# An antibody Fv against a DUF3168 domain-containing protein from Verrucomicrobiaceae

Target sequence: MDSIELLKWFVATVNAEGTLHELKGKIFPDVAQEGTDNPCLVYQLVSSVGEPTVDEGPARDGTLAYQIRIYGPSRKSANGLREAFRQKFEGMEPVAIGGGQIIEGSAWGELADTFDPGTKDYGALGVIEFHLRKR

Starting Fv, each chain numbered sequentially: VH: QVQLKQSGPGLVQPGGSLSITCTVSGFSRTGIEDHWVRQSPGKGLEWLGVIIQLNVVFYNTPFTSRLSINKDNSKSQVFFKMNSLQSNDTAIYYCAREVYKKNSIDVYWGQGTLVTVSA VL: DIQMTQSPVILSVSPGERVSFSCRASQSISKYVHWYQQRTNGSPRLLIKYAKTLESGIPSRFSGSGSGTDFTLSINSVESEDIADYYCQQDYKYPYTFGAGTKLELK

Backbone model:
């Protein structure tokens, strides 16, 4: 389950955050678009879990987890942006998004640092979970 | 190489609507944001809004209820529409394209469209 | 919203003089300020990006400095073609905001 309204909110939020300024216009699903310069952010859905209620029919609570890959021209750049991402998104307060949905909260987990010697990209990885509820 | 060419009307009745098309020629890479800015004698340069990835838009707060920004990537066009114009909306309206590069930014401006609101 | 305050409103100079334009942000914006020149009847022209980086094609007499809240544009030897309005603009957060401008004129 891939919520376009969550993704629109996500792109908007990263693009509007001053500590993530270097990622503006460079936030992509699955792989970076051809010709993209670093730094950039790539997101990929890795888990989608729905929790319907039996008492009220198909009302949906759900969790969406995305792998976040931040690439930078240096280890300092990539890891600095991953930390700024964590500061912005870990443990967030509830927020309304489109489609009658509320993000109730979020959880962040850091993953490995990576380096691609072919592209000379420094990667800083993590997973963000969003906990959703329809109103 | 990237060029922005604006169209749209020069004269609008009070309460009327303004539509401007910004046509982009040349090639652009990723990292694109398309902004609209106006300039008036009394207020200087005033940012109106932007369209970004996934066609997400941000509007400056005073304009949220009457401004619409859209784009058609197949025609390389960005569209600006503003409703309920009044005399204090008389200004030169610009489209501007930002292209975010490695540790840098390129910014391209349209030629501007003079919009006069008169009865 | 982040306010961008420019001073002075007008700079009057003779050709060959050094001038500086001041811009102050109402909160820290790191390096995320740009400087524009606008000549009479012209569109804004980018001069300096990210506080300090000279745009391609801009003469080397232009320079930028500053970080955080205080930023300066300088022309080390003013030429008659530099007569224009100069604006700072932040892109740290939406809405983008411009300073009110500084007019450079000849004595």
């Amino acid at each position: 389950m891939d919520s376009i309204e969550l993704l629109k909110w996500f792109v908007a939020t990263v693009n509007a955050e001053g500590t993530l300024h270097e990622l503006k216009g460079k936030i992509f699903p699955d792989v970076a678009q051809e010709g993209t310069d670093n730094p950039c952010l790539v997101y990929q859905l890795v888990s989608s879990v729905g929790e319907p209620t039996v008492d009220e029919g198909p009302a949906r609570d759900g969790t969406l987890a995305y792998q976040i890959r931040i690439y930078g021209p240096s280890r300092k750049s990539a890891n600095g942006l991953r930390e700024a991402f964590r500061q912005k998104f870990e443990g967030m307060e509830p927020v309304a998004i489109g489609g009658g949905q509320i993000i109730e909260g979020s959880a962040w987990g850091e993953l490995a640092d990576t380096f691609d010697p072919g592209t000379k990209d420094y990667g800083a990885l993590g997973v963000i979970e969003f906990h959703l509820r329809k109103r | 190489q990237v060029q922005l060419k604006q169209s749209g009307p020069g004269l609008v009745q009070p309460g009327g609507s303004l539509s401007i098309t910004c046509t982009v020629s040349g090639f652009s890479r990723t990292g694109i944001e398309d902004h609209w800015v106006r300039q008036s004698p009394g207020k200087g340069l005033e940012w109106l809004g932007v369209i970004i990835q996934l066609n997400v838009v941000f509007y400056n707060t005073p304009f949220t209820s009457r401004l619409s920004i859209n784009k058609d990537n197949s025609k390389s066009q960005v569209f600006f529409k503003m409703n309920s114009l009044q005399s204090n909306d008389t200004a030169i309206y610009y489209c501007a394209r930002e292209v975010y590069k490695k540790n840098s930014i390129d910014v391209y401006w349209g030629q501007g469209t003079l919009v006069t609101v008169s009865a | 919203d982040i306010q961008m305050t420019q001073s002075p409103v007008i700079l009057s100079v003779s050709p060959g003089e050094r001038v500086s334009f001041s811009c102050r942000a109402s909160q820290s914006i790191s390096k995320y300020v740009h400087w524009y020149q606008q000549r009479t009847n012209g569109s804004p022209r980018l001069l300096i990006k990210y506080a300090k980086t000279l745009e391609s094609g801009i003469p080397s007499r232009f320079s930028g400095s500053g970080s955080g809240t205080d930023f300066t544009l300088s022309i080390n030897s003013v030429e008659s073609e530099d007569i224009a309005d100069y604006y700072c603009q932040q892109d740290y957060k939406y809405p983008y905001t411009f300073g009110a401008g500084t007019k450079l004129e000849l004595k």

The structures and effects described here are predictions, not measurements, and may not reflect real binding.

## 1. Heavy K101->R, heavy K102->G and light K93->G

In CDR-H3, heavy K101 grazes target K26, D37 and N38, while heavy K102 rests on D37 and P73. Light K93, in CDR-L3, brushes target A16 and G18. Together the substitutions strengthen the predicted association, and this variant becomes the incumbent.

Heavy R101 and light G93 remain peripheral, but heavy G102 makes a backbone hydrogen bond to target K26. Glycine may let the loop adopt the necessary conformation, though its contribution is not isolated.

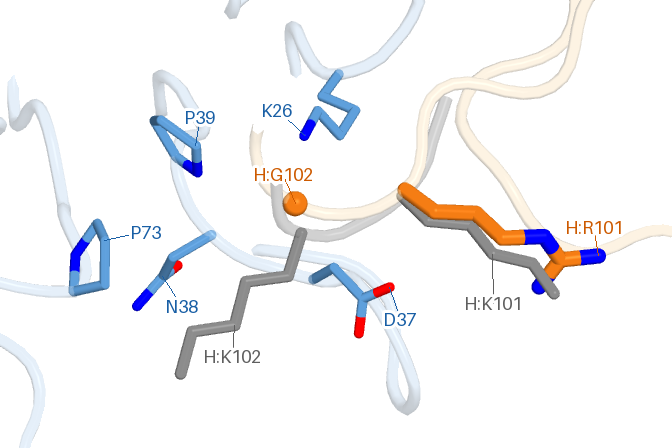
Heavy K102->G and K101->R near target K26, D37, N38 and P73, with old side chains gray, new ones orange and target residues blue. Here and below, any dashes link polar atoms that lie close in one sampled model; the text follows the consensus of the predictions, so the two can differ.

## 2. Light Y50->D and Y94->A

Light Y50, in CDR-L2, lies against target H21. Light Y94, in CDR-L3, contacts target N15 and A16 and hydrogen-bonds to K24. The variant is predicted to bind much less strongly than the incumbent.

No reliable pose emerges. Both substitutions remove an aromatic contact surface, and either could be responsible.

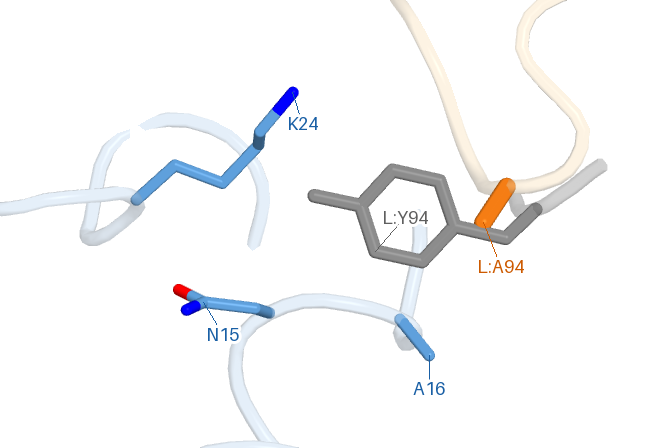
Light Y94->A with target N15, A16 and K24.

## 3. Heavy V56->I and light V33->L

Heavy V56, in CDR-H2, sits on K8 and A12 of a target helix; light V33, in CDR-L1, makes no consistent target contact. Placed in the incumbent, the pair shifts predicted binding favorably and is carried forward.

Heavy I56 now reaches target V11 as well, plausibly because its extra carbon extends the hydrophobic contact. Light L33 still has no steady partner. Elsewhere, light K31 gains a salt bridge to target E22, and heavy L54 leaves target L7.

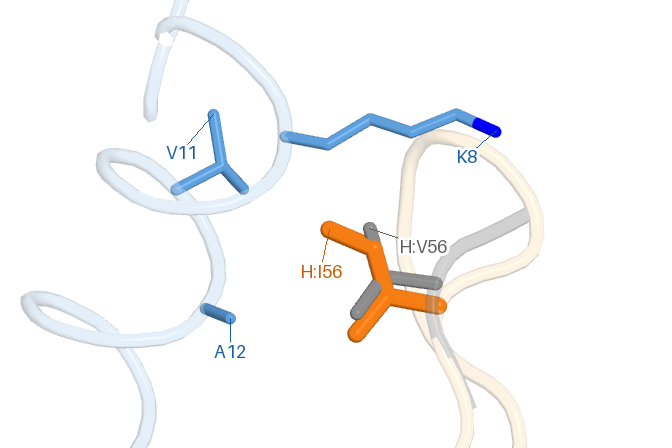
Heavy V56->I with target K8, V11 and A12.

## 4. Heavy R29->K, heavy R101->M and light Y94->I

Heavy R29, in CDR-H1, has no steady contact in the incumbent, and heavy R101 only skims target D37. Light Y94 hydrogen-bonds to target N15 and K24 and covers A16. Following these substitutions, predicted binding is sharply reduced.

The Fv cannot be placed with confidence. I suspect light 94, the most engaged of these positions, since isoleucine cannot replace tyrosine's hydrogen bonding.

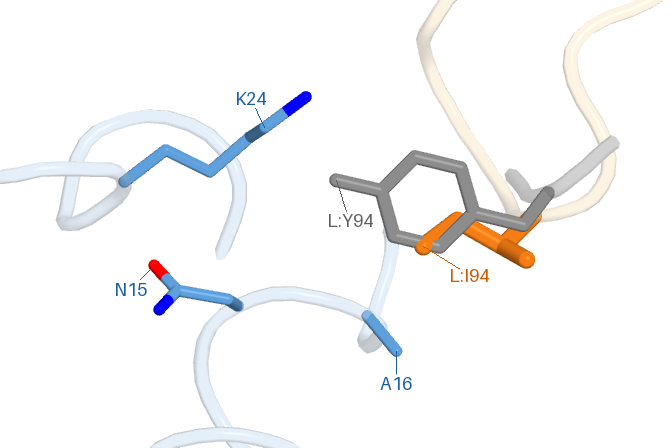
Light Y94->I with target N15, A16 and K24.

## 5. Heavy Q53->H and light K31->R

Heavy Q53, in CDR-H2, lies on target G25 and hydrogen-bonds to the I27 backbone, while light K31 pairs with target E22. The variant is a far weaker predicted binder.

Its pose is uncertain. Arginine preserves the charge, so the likelier culprit is histidine, whose rigid ring may miss the backbone that glutamine reaches.

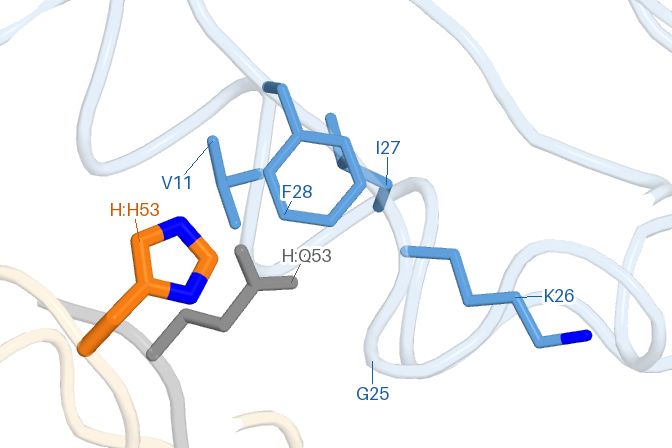
Heavy Q53->H with target V11, G25, K26, I27 and F28.

## 6. Heavy N103->T and light Y96->D

Heavy N103, in CDR-H3, has only a glancing contact with target N38. Light Y96, in CDR-L3, hydrogen-bonds to target K24. With both substitutions, binding is expected to be better, and the variant takes over as incumbent.

Heavy T103 settles against target E22, while light D96 holds no steady contact. Heavy E33 now packs against target K24, and heavy Q53 against I27. These gains may outweigh the lost hydrogen bond, and the added negative charge may suit the nearby lysine.

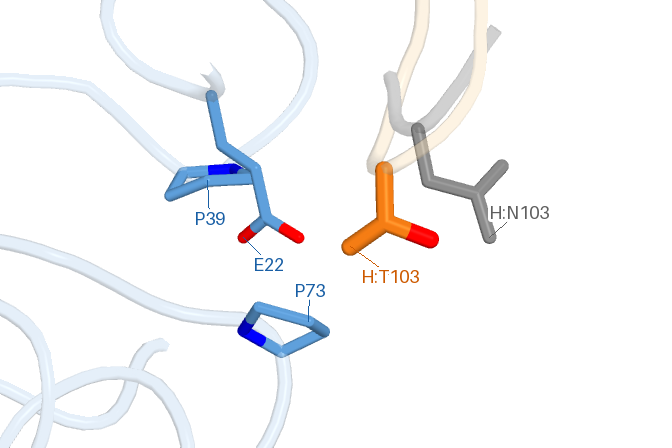
Heavy N103->T with target E22, P39 and P73.

## 7. Heavy G102->A, light Y92->R and light Y94->D

Heavy G102 bonds through its backbone to target K26. Light Y92 covers target G18, and light Y94 engages N15, A16 and K24. These changes greatly weaken the modelled association.

There is no dependable pose to inspect. Alanine could restrict the CDR-H3 backbone, while CDR-L3 trades aromatic surfaces for charges that are costly to bury.

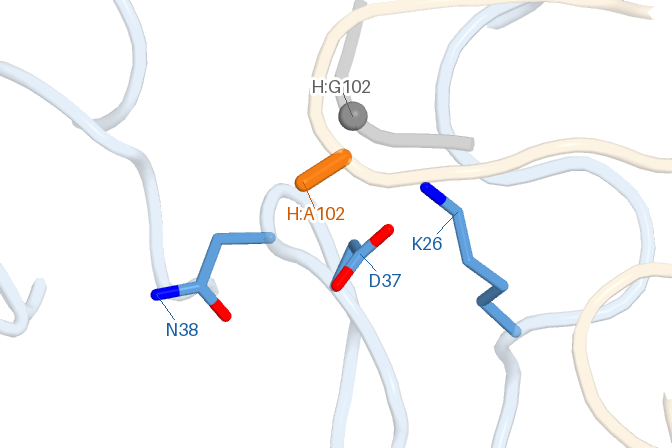
Heavy G102->A, overlaid on the earlier design's pose, with target K26, D37 and N38.

## 8. Heavy F58->Y and light Y92->N

Heavy F58, in CDR-H2, rests on target A12 and A16, and light Y92 on G18. The variant binds far less strongly than the incumbent in the prediction.

Heavy Y58 hydrogen-bonds to the target A12 backbone instead of packing on the alanines, and light N92 hardly reaches G18. Heavy E33 and light Y94 both lose their hydrogen bonds to target N15. The new polar contact seems poor compensation.

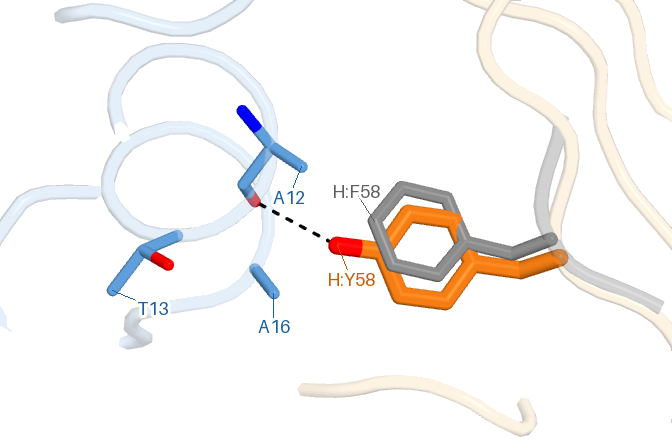
Heavy F58->Y with target A12, T13 and A16.

## 9. Heavy G31->Q and I52->H

Heavy G31, in CDR-H1, makes a backbone-to-backbone hydrogen bond with target G25. Heavy I52, in CDR-H2, leans on target N15. The pair shifts predicted binding very unfavorably.

No convincing complex forms. A side chain at heavy 31 could obstruct the close backbone approach, and histidine may fit poorly against N15.

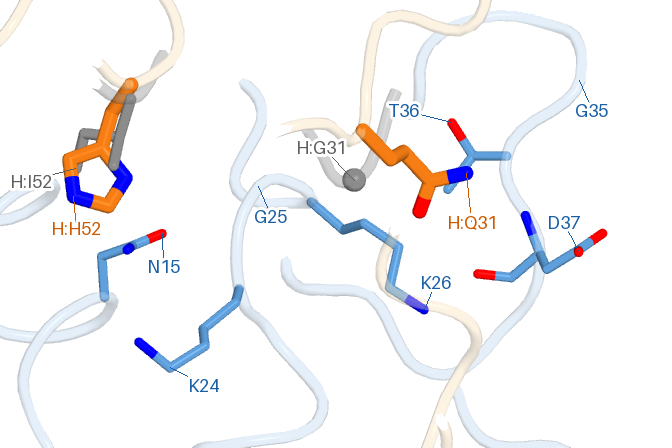
Heavy G31->Q and I52->H, overlaid on the earlier design's pose, with target N15, K24, G25 and K26.

## 10. Heavy I52->L and light Y32->H

Heavy I52 contacts target N15, and light Y32, in CDR-L1, flanks target H21. After these substitutions, computed binding drops steeply.

The pose is again unresolved. Leucine branches differently from isoleucine, and histidine is smaller and more polar than tyrosine, so one or both sites may be sensitive to exact shape.

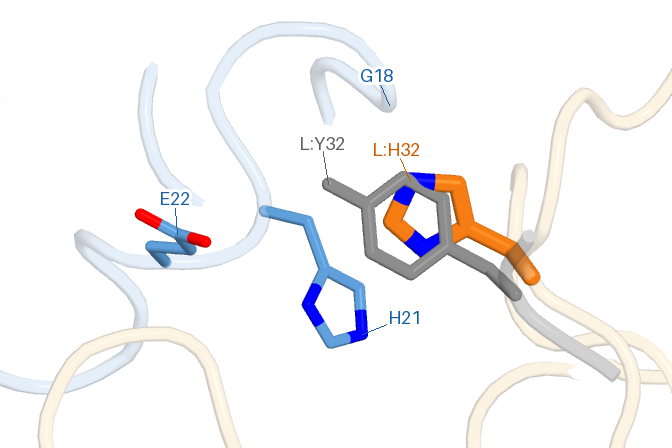
Light Y32->H, overlaid on the earlier design's pose, with target G18, H21 and E22.

## 11. Heavy Y100->W and light D91->S

Heavy Y100, in CDR-H3, lies against target H21 and K24. Light D91, in CDR-L3, also contacts H21 and hydrogen-bonds to it through its own backbone. The variant is predicted to be a much weaker binder.

Its placement is unreliable. Tryptophan may crowd this site, while serine removes a negative charge beside the histidine.

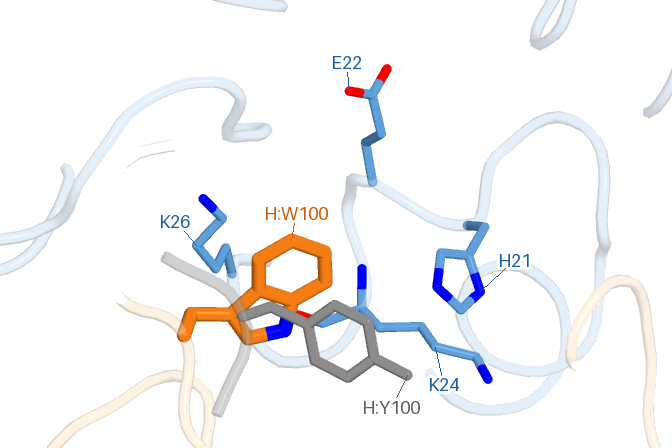
Heavy Y100->W with target H21, E22, K24 and K26.

## 12. Heavy G31->L and I32->A

Heavy G31 pairs its backbone with target G25, which heavy I32 only brushes. If both are replaced, binding is expected to be far poorer.

No trustworthy pose results. A nonpolar side chain at heavy 31 accompanies the same outcome as a polar one, suggesting a steric problem, although shrinking heavy I32 could also unsettle the loop.

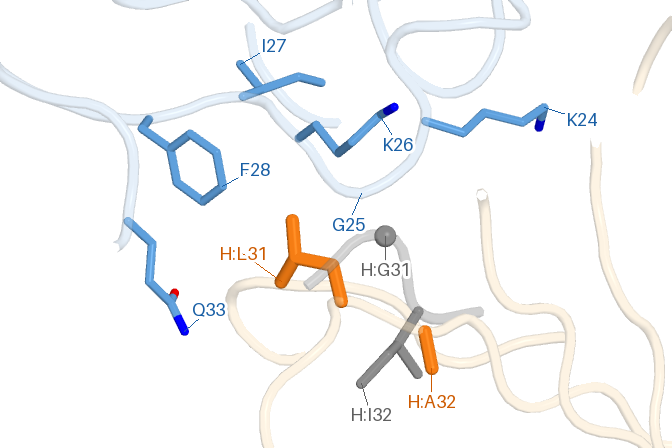
Heavy G31->L and I32->A, overlaid on the earlier design's pose, with target K24, G25, K26 and I27.

## 13. Heavy G31->Y, heavy F58->I and light D91->F

The original residues meet target G25 (heavy G31), A12 and A16 (heavy F58), and H21 (light D91). Replacing them markedly weakens the predicted association.

Heavy Y31 hydrogen-bonds to target N15 and lies on K24 and G25, but the backbone pairing disappears. Heavy E33 loses its hold on both N15 and K24, as though displaced by the tyrosine, and heavy T30 leaves target F28. Heavy I58 retains only A12. Light F91 keeps the H21 contacts, and light Y94 adds packing on N15.

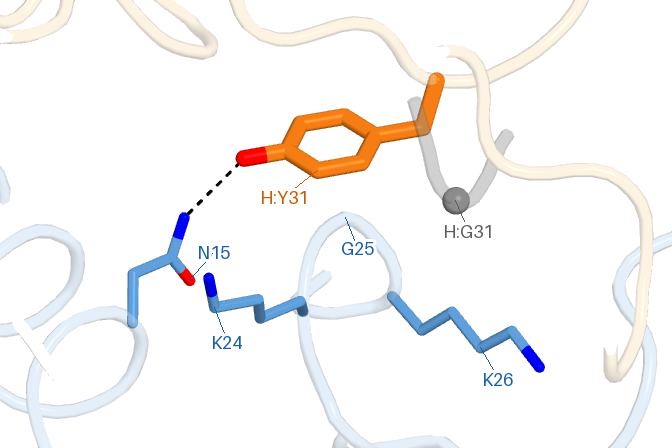
Heavy G31->Y with target N15, K24, G25 and K26.

## 14. Heavy L54->I and F58->Y

In CDR-H2, heavy L54 touches target V11, and heavy F58 spans A12 and A16. This variant is modelled as binding much less strongly than the incumbent.

Heavy I54 scarcely reaches V11, and heavy Y58 has no stable contact. Light Y92 gains a backbone bond to target G18, and light Y94 packs on N15 but loses its hydrogen bonds to N15 and K24. Heavy E33 also releases N15. Both heavy Y58 variants thus disrupt bonding to N15, suggesting that the hydroxyl fits this nonpolar patch badly.

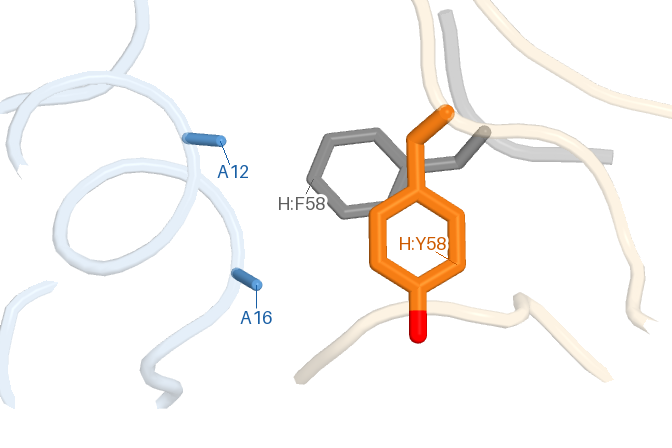
Heavy F58->Y with target A12 and A16.

## 15. Heavy G31->W, heavy Q53->T and light Y50->T

Heavy G31 bonds to target G25. Heavy Q53 contacts target V11, G25 and I27 and hydrogen-bonds to the K26 and I27 backbone, while light Y50 borders H21. The combination moves predicted binding strongly in the unfavorable direction.

The Fv shifts, with heavy W31 against target V11 and G25 and neither threonine steadily engaged. Light Y94 gains a backbone bond to target A16, but heavy T30, E33 and I52 lose their packing on F28, K24 and N15, respectively. Added bulk and shortened side chains probably both disturb the fit.

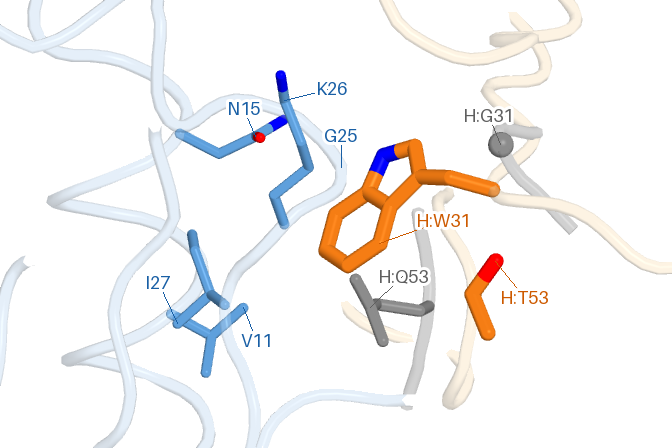
Heavy G31->W and Q53->T, with the old binder overlaid on the new pose, near target V11, N15, G25, K26 and I27.

## 16. Light Y92->H and Y94->W

Light Y92 lies over target G18; light Y94 covers A16 and hydrogen-bonds to N15 and K24. Following these substitutions, predicted binding is greatly reduced.

Light H92 keeps G18 and adds a backbone bond to it. Light W94 rests on N15 and A16 without tyrosine's hydrogen bonds, suggesting that an aromatic ring alone is insufficient. Heavy E33 and Q53 lose their bonds to target N15 and K26, respectively, and heavy L54 leaves V11.

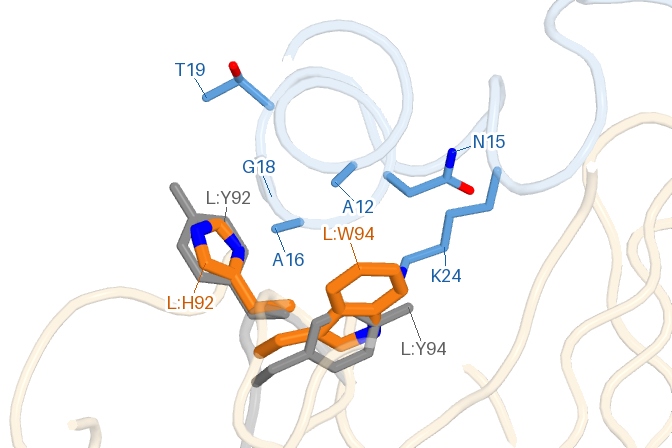
Light Y94->W and Y92->H with target N15, A16, G18 and K24.

## 17. Heavy I56->V and light Y32->P

Heavy I56 spans target K8, V11 and A12, and light Y32 contacts H21. The variant is a weaker predicted binder, though the drop is not severe.

Heavy V56 loses V11, consistent with isoleucine's reach being useful, while light P32 still touches H21. Heavy I52 picks up target V11, and heavy L54 gains L7 and K8. However, heavy Q53 loses packing on V11 and I27, and heavy E33 its bond to N15. Proline may share the blame.

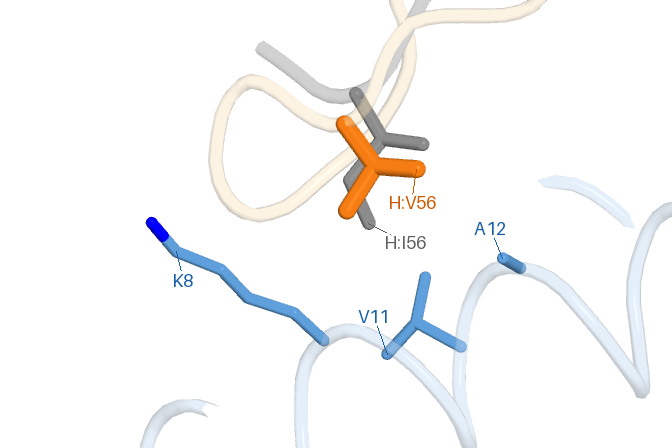
Heavy I56->V with target K8, V11 and A12.

## What this target wants

The best design is variant 6, which has a confidently modelled interface and is predicted to bind far better than the start. It carries heavy V56->I, K101->R, K102->G and N103->T, with light V33->L, K93->G and Y96->D.

Final sequence: VH: QVQLKQSGPGLVQPGGSLSITCTVSGFSRTGIEDHWVRQSPGKGLEWLGVIIQLNIVFYNTPFTSRLSINKDNSKSQVFFKMNSLQSNDTAIYYCAREVYRGTSIDVYWGQGTLVTVSA VL: DIQMTQSPVILSVSPGERVSFSCRASQSISKYLHWYQQRTNGSPRLLIKYAKTLESGIPSRFSGSGSGTDFTLSINSVESEDIADYYCQQDYGYPDTFGAGTKLELK

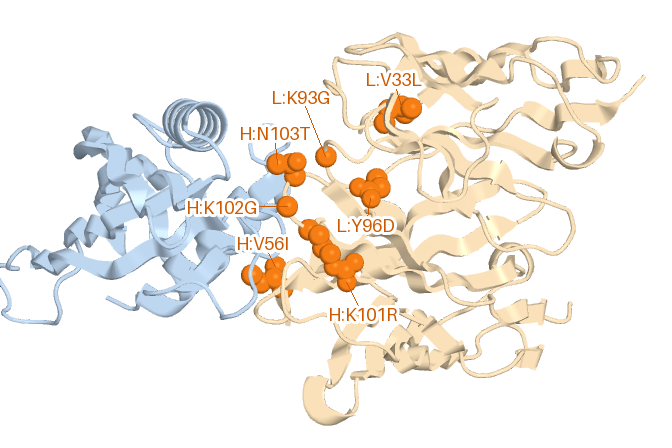
The final complex, with the target pale blue, the binder pale orange and side chains that differ from the start as orange spheres.

Because substitutions always came in groups, individual preferences are inferences. On the target helix bearing K8, V11, A12 and A16, the predictions favor closely fitting hydrophobic residues: heavy L54, I56 and F58, with heavy I52 against N15.

Target N15 and K24 form the polar center. The predictions favor an acid at heavy 33, where glutamate hydrogen-bonds to N15 and forms a salt bridge with K24, and a tyrosine at light 94 that bonds to both.

Along target G25 to I27, they favor glycines at heavy 31 and 102 and a long, polar glutamine at heavy 53, with heavy T30 meeting target F28, Q33 and T36 nearby. Target H21 is surrounded by heavy Y100 and light Y32, Y50 and D91, while light Y92 covers G18 and heavy T103 meets E22.

The predictions argue against bulk at heavy 31, a hydroxyl on the heavy 58 ring, replacing light Y94 or heavy Q53, and new contacts that come at the expense of the hydrogen bonds to target N15.